Mutating a minibinder against a Halobacillus effector binding domain-containing protein

The target is an effector binding domain-containing protein from Halobacillus: MEIITLPEWKAACRRWEGGYTALSDLKGLIEGVMEEIIGSADLEHVSEQWGFSYHTRADGFVHYSGFQVDESVEIPSTMSIQTIPEQTYLHVQHLKEKNVADTYTAVYQWFKNTGRQPHREPGVEYYDDLPIKFEKYLVPRKMDHHDFDIYIPLQQRDY

The starting minibinder is: MSIKEIVEELLRILFRIRSILVKYGLYIFSSDDDDEEEKEEIEEEIEILTEILEILMKIREELK

Backbone model:
């Protein structure tokens, strides 16, 4: 585990919002973004897919599935640009040989042991102990057996 | 430990369990026949947890 600061960046994403009874729909959207990356000649250079989860619903969450872009890239008409501000994160690698539960348990334990806090937007109510989760995956991949990176935004300690 | 602290700790624990179940539903189970039944069972468990969490959040609000 490490603490890392990433400068501001942009991603072209499809947005999903739904309850926990709609996870199959979310899985289909994530797979659809992967298939679009693989199948588009304009996206041959894209090797990584991102997921941004914002836990702003009591019964579900908001998710963005997409890929990093710069200012010069045309994006698919089904997507919109998300601007990710300069931010400090806890960065953790999940290895496909490990249980995902064990990886996230180590994240929760890290927050407990260090006394650090996840970032929360002022005035926003969150419904998860990790209110904002970013994940990065390789493309192509097997959805049920792959390595991925976890980025948890940290509360700013300025000043 | 006060009642407020107990409720906050329960919320943290149950949010973690729900979050882990969501990851299983999205990333662990494949789309074959056996996994489909397990995914439906996980979704039912997530719904039960969501109901419990909603009750606890109401209790937390009452304690403010």
């Amino acid at each position: 585990m490490e603490i890392i600061t990433l400068p501001e960046w942009k991603a072209a994403c499809r947005r999903w919002e739904g309850g926990y009874t709609a996870l199959s729909d979310l899985k289909g959207l994530i797979e659809g973004v992967m298939e679009e990356i693989i199948g588009s000649a304009d996206l041959e250079h894209v090797s990584e897919q991102w997921g941004f989860s914002y836990h702003t619903r009591a019964d579900g969450f908001v998710h963005y599935s997409g890929f990093q872009v710069d200012e010069s890239v045309e994006i698919p008409s089904t997507m919109s640009i998300q601007t990710i501000p300069e931010q400090t994160y806890l960065h953790v690698q999940h290895l496909k040989e490990k249980n995902v539960a064990d990886t996230y348990t180590a994240v929760y334990q890290w927050f407990k042991n260090t006394g650090r806090q996840p970032h929360r937007e002022p005035g926003v109510e969150y419904y998860d102990d990790l209110p904002i989760k970013f994940e990065k995956y390789l493309v192509p991949r097997k959805m049920d057996h792959h390595d991925f990176d976890i980025y948890i935004p940290l509360q700013q300690r300025d000043y | 430990m006060s009642i407020k602290e107990i409720v906050e700790e329960l919320l943290r624990i149950l949010f973690r369990i729900r979050s882990i179940l969501v990851k299983y539903g999205l990333y662990i189970f494949s789309s074959d026949d056996d996994d489909e039944e397990e995914k439906e069972e996980i979704e039912e468990e997530i719904e039960i947890l969501t109901e419990i969490l909603e009750i606890l959040m109401k209790i937390r609000e009452e304690l403010k």

All structures and binding effects described here, however plausible, are computed predictions rather than measurements.

What happens if the binder's Leu26 is mutated to Val? This first-helix residue rests against the target's Leu23, Leu26 and Lys27. The candidate is a poorer predicted binder, so the starting design remains the template, the best design so far. Valine loses Lys27, probably because it is too short.

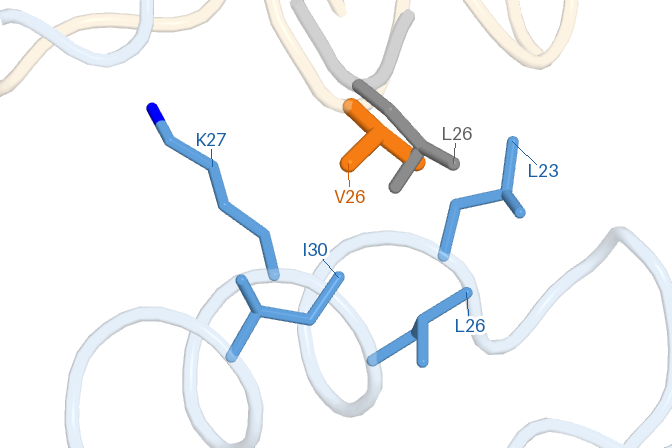
Leu26 to Val near target Leu23, Leu26 and Lys27, with the old side chain gray, the new one orange and target residues blue. The close-ups each come from a single predicted structure, whose polar contacts are dashed; the text counts only contacts that most of the models share.

How do Arg18 to Asn, Tyr24 to His and Ile46 to Leu fare together? In the first helix, Arg18 touches target Tyr20 and hydrogen-bonds to the backbone of target Ala58 and Tyr127, while Tyr24 bonds to target Asn99. Second-helix Ile46 also meets Tyr20. Predicted binding is reduced. Those hydrogen bonds disappear, a plausible cause, though no single mutation can be blamed.

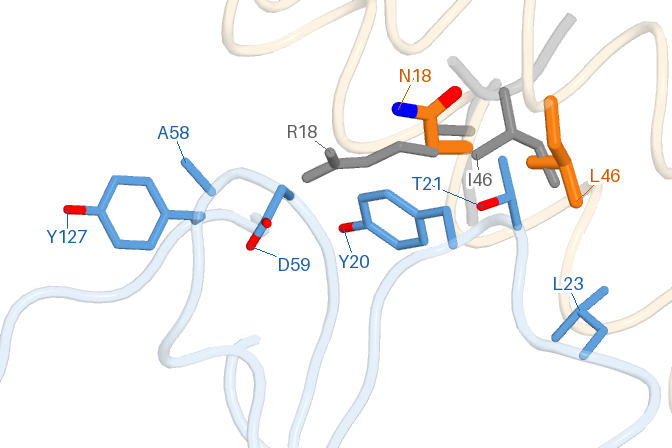
Arg18 to Asn and Ile46 to Leu near target Tyr20, Leu23, Ala58 and Tyr127.

What about Ser31 to Asp with Glu47 to Asp? Ser31, in the loop between the helices, grazes target Lys27, and second-helix Glu47 touches target Thr21. Predicted binding is essentially unchanged, and the template stays. Asp31 forms a salt bridge with Lys27 but also approaches the target's negative Glu31, perhaps cancelling the benefit. Asp47 hardly reaches Thr21.

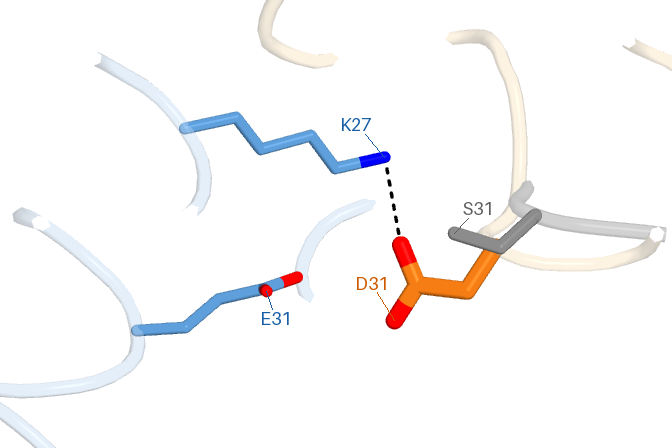
Ser31 to Asp near target Lys27 and Glu31.

What comes of combining Arg18 to Tyr, Lys23 to His and Arg60 to Ala? Arg18 holds the target's backbone, first-helix Lys23 touches target Val100 and Tyr104 and pairs with Glu135, and second-helix Arg60 brushes target Glu125. The calculation strongly disfavors this candidate. It yields no reliable binding arrangement, so contacts cannot explain the result.

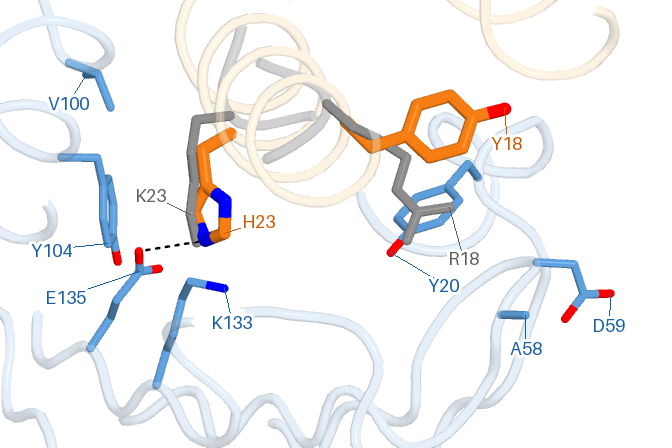
Lys23 to His and Arg18 to Tyr near target Tyr20, Ala58, Tyr104 and Glu135.

How does the first helix respond to Phe15 to Leu and Ser30 to Asp? Phe15 lies on the target's Tyr127, Asp128 and Asp129 loop, and Ser30 skims target Lys27 and Asp144. Predicted binding holds steady, and neither mutation is kept. Leu15 retains Tyr127 and Asp128, suggesting the ring is dispensable, while Asp30 sits against the similarly charged Asp144.

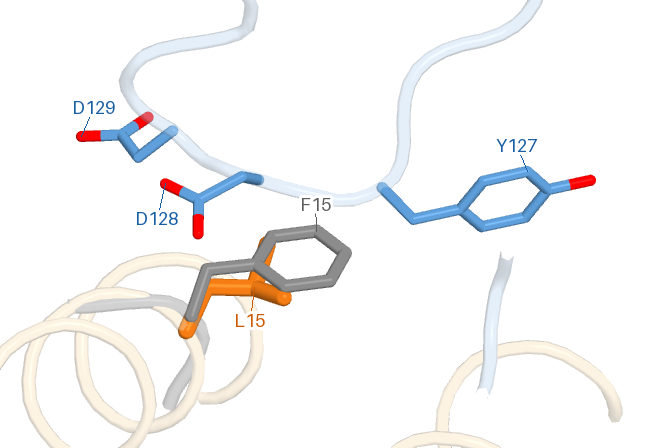
Phe15 to Leu near target Tyr127, Asp128 and Asp129.

And if Phe15 to Leu is paired with Leu26 to Phe? The original residues touch the target's Tyr127 loop and its Leu23, Leu26 and Lys27, respectively. Predicted binding is about the same, leaving the template in place. Phe26 trades Leu23 for target Ile30 and keeps Lys27, so this site seems to accept extra bulk.

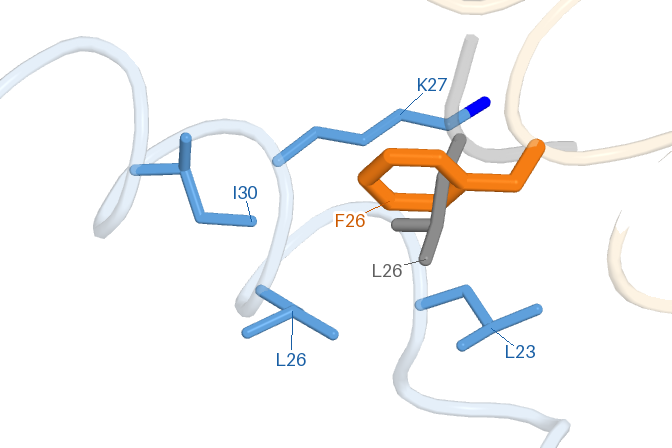
Leu26 to Phe near target Leu23, Leu26, Lys27 and Ile30.

What do Ser19 to Gly and Ile28 to Leu do? Both are in the first helix, where Ser19 hydrogen-bonds to target Lys133 and Ile28 touches target Val100. This candidate is a better predicted binder and becomes the template. Neither new residue makes much contact, but binder Tyr24 now reaches Val100 and binder Leu26 forms a backbone hydrogen bond with target Lys27. The helix may settle more comfortably, though either mutation could be responsible.

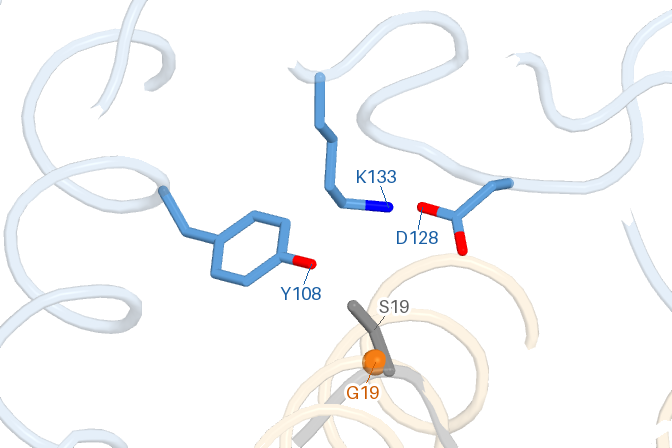
Ser19 to Gly near target Tyr108, Asp128 and Lys133.

Where do Arg18 to Lys, Ile20 to Ala and Glu54 to His lead? Arg18 bonds to the target's backbone, first-helix Ile20 touches target Ala101, and second-helix Glu54 grazes target Asp59. The calculation disfavors the combination. The binder shifts, and Lys18 bonds to target Tyr20 and Asp128 instead of the backbone. Preserving the charge may not suffice, although the other mutations cloud that inference.

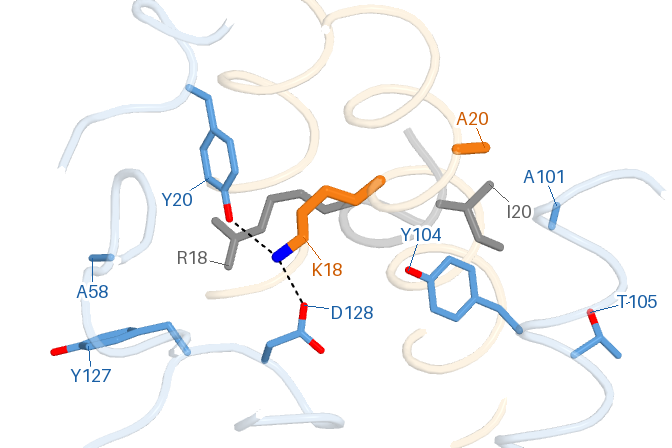
Arg18 to Lys and Ile20 to Ala near target Tyr20, Ala101 and Asp128.

What is the effect of Lys23 to Val with Lys39 to Arg? Lys23 touches target Val100 and Tyr104 and pairs with Glu135, while second-helix Lys39 has no stable partner. Predicted binding is unchanged, so the template stands. Val23 keeps the hydrophobic contacts without the salt bridge, which apparently contributes little overall. Arg39 finds no partner either.

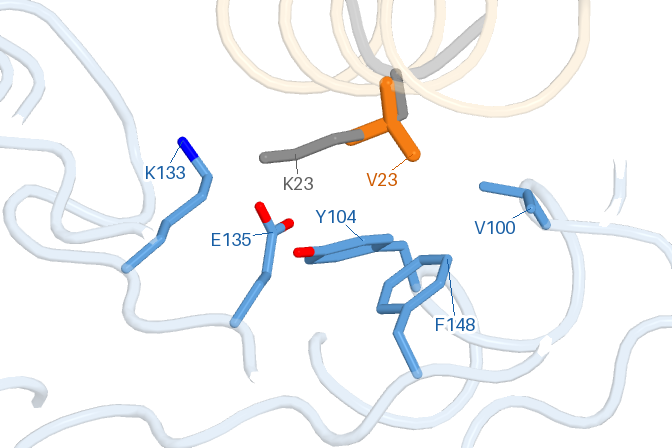
Lys23 to Val near target Val100, Tyr104 and Glu135.

How does Ile46 to Tyr fare alone? Ile46 leans on target Tyr20. The result is a poorer predicted binder. Tyr46 adds contact with target Leu23, but binder Arg18 loses its bond to target Ala58, so the ring may disturb the neighboring fit.

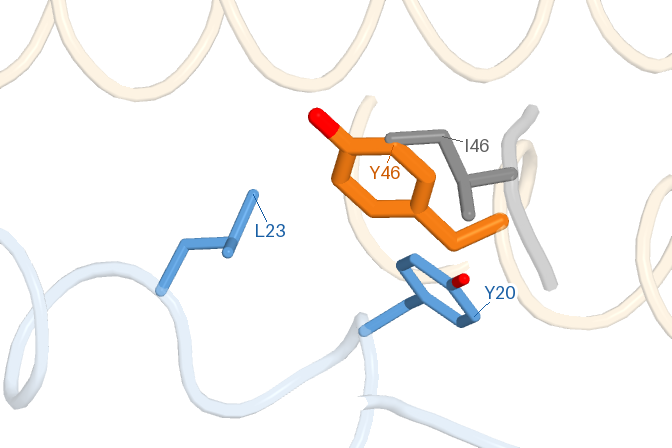
Ile46 to Tyr near target Tyr20 and Leu23.

What about Tyr24 to Trp and Thr50 to Ser? Tyr24 bonds to target Asn99 and touches Val100 and Ala101, while second-helix Thr50 meets target Asp59. Predicted binding barely moves, and neither is carried forward. Trp24 preserves the Asn99 bond and Ala101 contact, perhaps enough to substitute, while Ser50 only brushes target Tyr20.

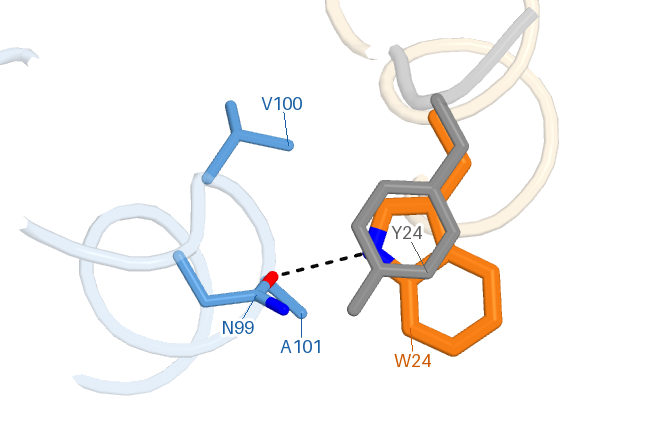
Tyr24 to Trp near target Asn99, Val100 and Ala101.

What follows from Phe15 to Arg and Arg16 to Asn? Phe15 covers the target's Tyr127 loop, and its neighbor Arg16 touches target Tyr108. Predicted binding is improved, making this the template. Arg15 keeps Tyr127, while Asn16 retains Tyr108 and hydrogen-bonds to both the backbone and side chain of target Asp129. Binder Arg12 also gains a salt bridge to Asp129. This polar network probably suits the acidic loop, though the mutations share the credit.

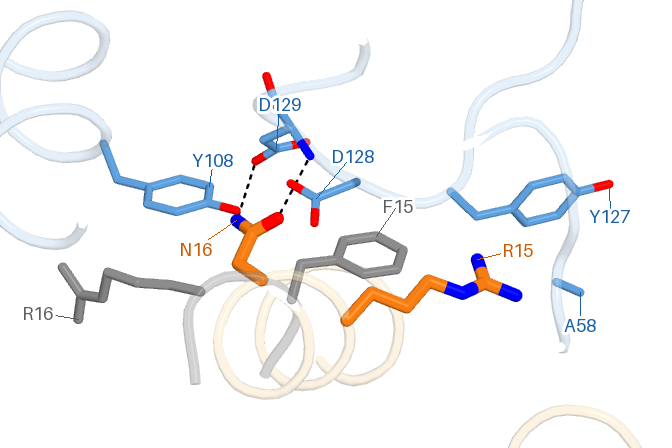
Arg16 to Asn and Phe15 to Arg near target Tyr108, Tyr127 and Asp129.

What happens with Ser30 to Gln and Ser31 to Ile? These serines, where the first helix meets the loop, have no lasting target contacts. Predicted binding is sharply reduced. No dependable binding arrangement emerges, leaving the cause unclear.

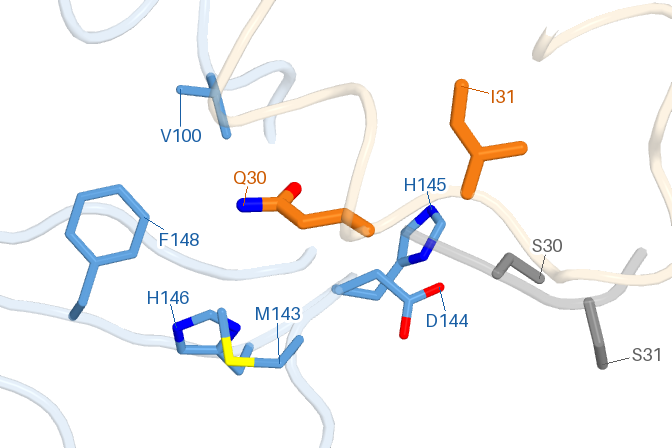
Ser30 to Gln and Ser31 to Ile, overlaid on the template's pose, near target Met143, Asp144 and His146.

How about Lys23 to Ala? Lys23 now bonds to target Ser53, touches Tyr104 and Lys133, and pairs with Glu135. The calculation favors this candidate, which becomes the template. Ala23 touches only Tyr104, and binder Tyr24 regains target Val100. Burying a charge beside Lys133 may cost as much as the salt bridge repays, or more. Valine made no difference in an earlier template, so small size may matter too.

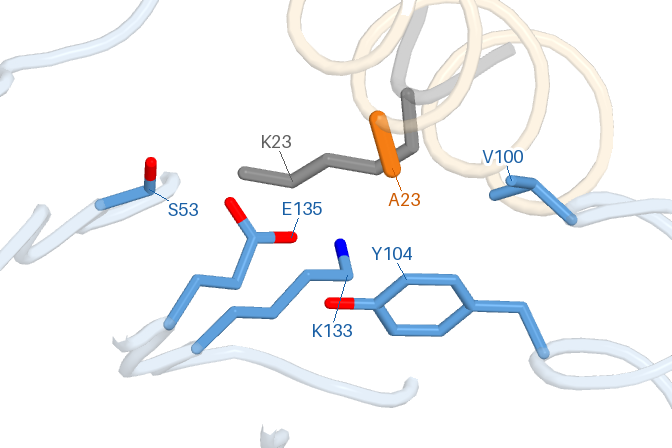
Lys23 to Ala near target Ser53, Tyr104, Lys133 and Glu135.

What does Arg18 to His do by itself? Arg18 touches target Tyr20 and bonds to the backbone of Ala58. The candidate is a poorer predicted binder. His18 keeps Tyr20 but loses that bond, probably for lack of reach, and binder Arg12 lets go of target Asp129.

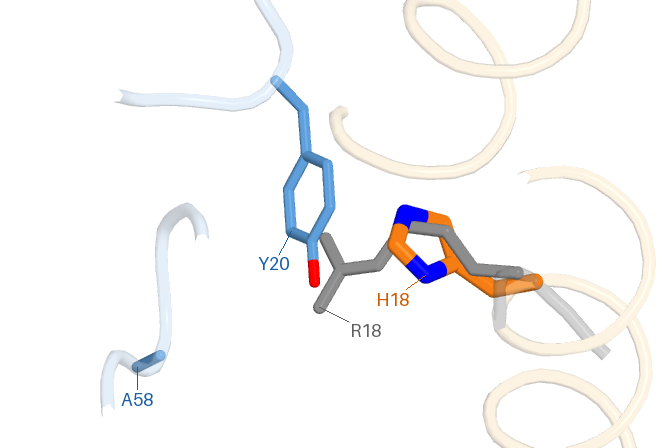
Arg18 to His near target Tyr20 and Ala58.

What of Val22 to Pro with Glu43 to Ser? First-helix Val22 nestles against target Tyr20 and Phe61, and second-helix Glu43 forms a salt bridge with target Lys27. Predicted binding is greatly reduced. Pro22 keeps those contacts, but proline lacks the backbone hydrogen a helix needs, and Ser43 loses the salt bridge. Either could contribute.

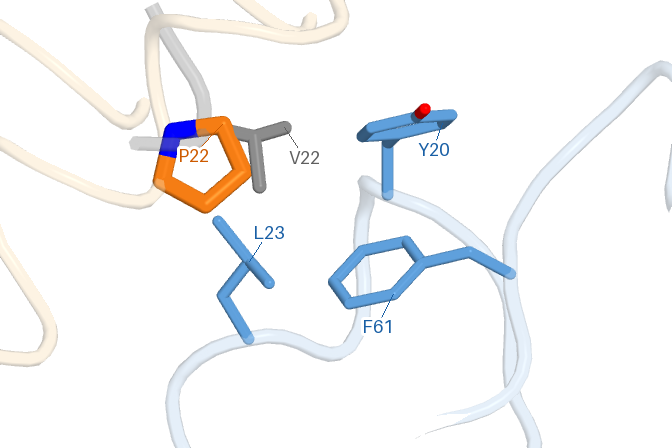
Val22 to Pro near target Tyr20, Leu23 and Phe61.

And Arg18 to Met, at the position facing target Tyr20 and Ala58? The calculation disfavors it. Methionine is long and still touches Tyr20, but cannot donate a hydrogen bond to Ala58. Every replacement modelled with a reliable pose here loses that bond, suggesting it is arginine's key contribution.

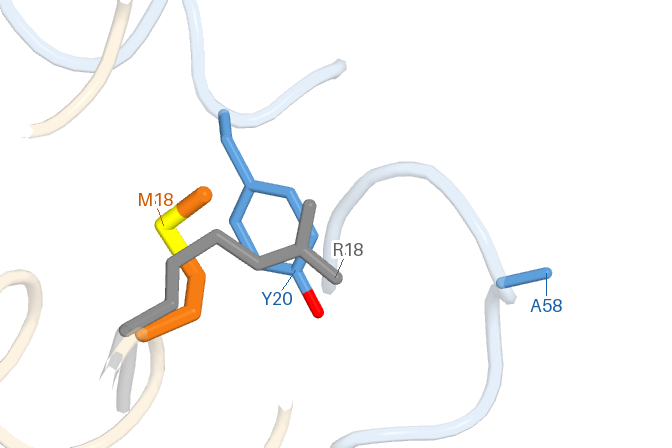
Arg18 to Met near target Tyr20 and Ala58.

How do Asn16 to Ser and Phe29 to Met fare? Asn16 bonds to target Asp129, while first-helix Phe29 lies against target Lys27, Ile30, Glu31 and Arg141. This is a poorer predicted binder. The pose shifts, Ser16 loses Asp129, and Met29 moves to target Leu23 and Ser24. Both ends of the interface may be loosened.

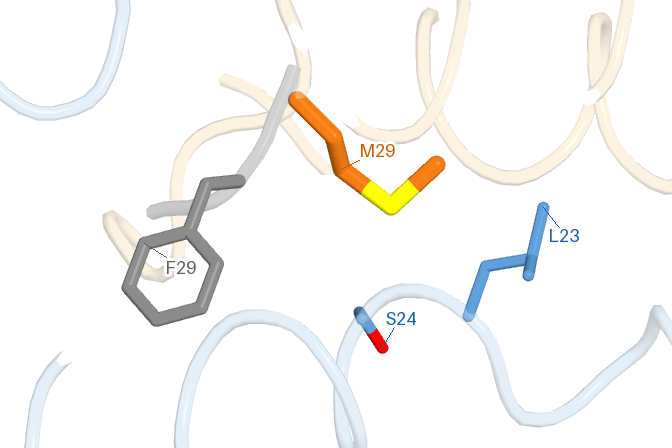
Phe29 to Met near target Leu23 and Ser24, with the old binder overlaid on the new pose.

What results from Phe29 to Tyr, Ser31 to Ile and Leu53 to Asn? Phe29 lies on the target's Lys27 helix, Ser31 grazes target Met143, and second-helix Leu53 has no regular partner. Predicted binding is improved, and all three are kept. Tyr29 retains Lys27 and Ile30, Ile31 meets target His146, and Asn53 brushes target Ala58. Binder Asp32 also reaches target Met34 and Pro140, so a better-seated loop may be the reason. Ile31 fared badly alongside Gln30, so its effect may depend on its neighbors.

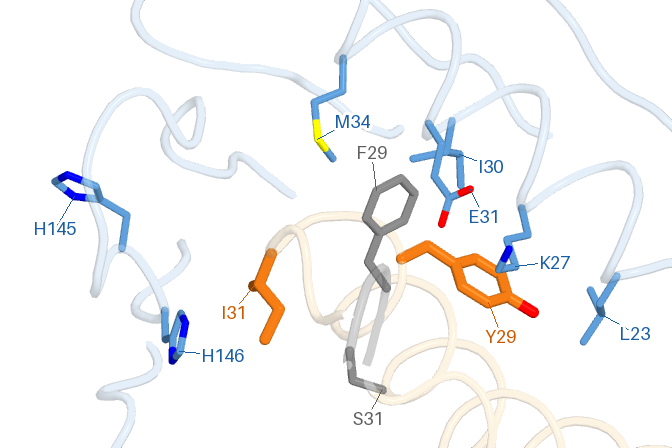
Phe29 to Tyr and Ser31 to Ile near target Lys27, Ile30 and His146.

This candidate is the best overall, a far better predicted binder than the start, with a confidently modelled interface: MSIKEIVEELLRILRNIRGILVAYGLYLYSIDDDDEEEKEEIEEEIEILTEINEILMKIREELK

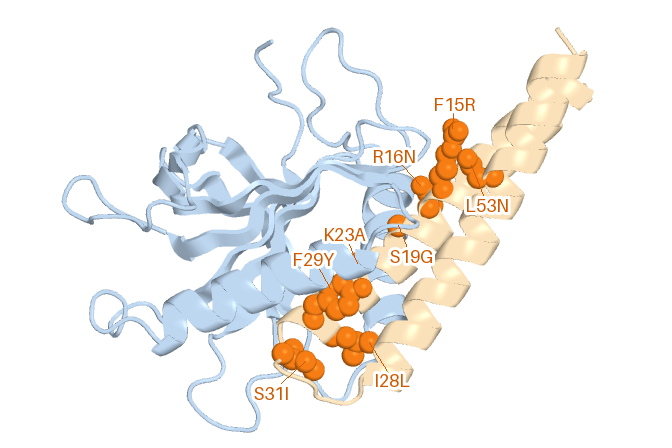
The final complex, with the target pale blue, the binder pale orange and side chains that differ from the start as orange spheres.

The predictions favor an interface carried mainly by the binder's first helix. Arg18 has the clearest support, with its reach to the target's Ala58 backbone. Arg12, Arg15 and Asn16 offer positive charge and hydrogen bonds to the target's acidic loop around Asp129. Small residues suit the middle, with Gly19 in place and Ala23 against target Tyr104. Hydrophobic contact comes from Val22 on target Tyr20 and Phe61, a leucine-sized or larger residue at 26, and an aromatic at 29 near target Ile30. Tyr27, never mutated, meets target Tyr137, His146 and Phe148, while second-helix Ile46 covers target Tyr20.

The calculations argue against replacing Arg18, shortening Leu26 to valine or enlarging Ile46 to tyrosine. With less certainty about which mutation is at fault, they also disfavor proline at 22 together with loss of Glu43, and glutamine at 30 beside Ile31.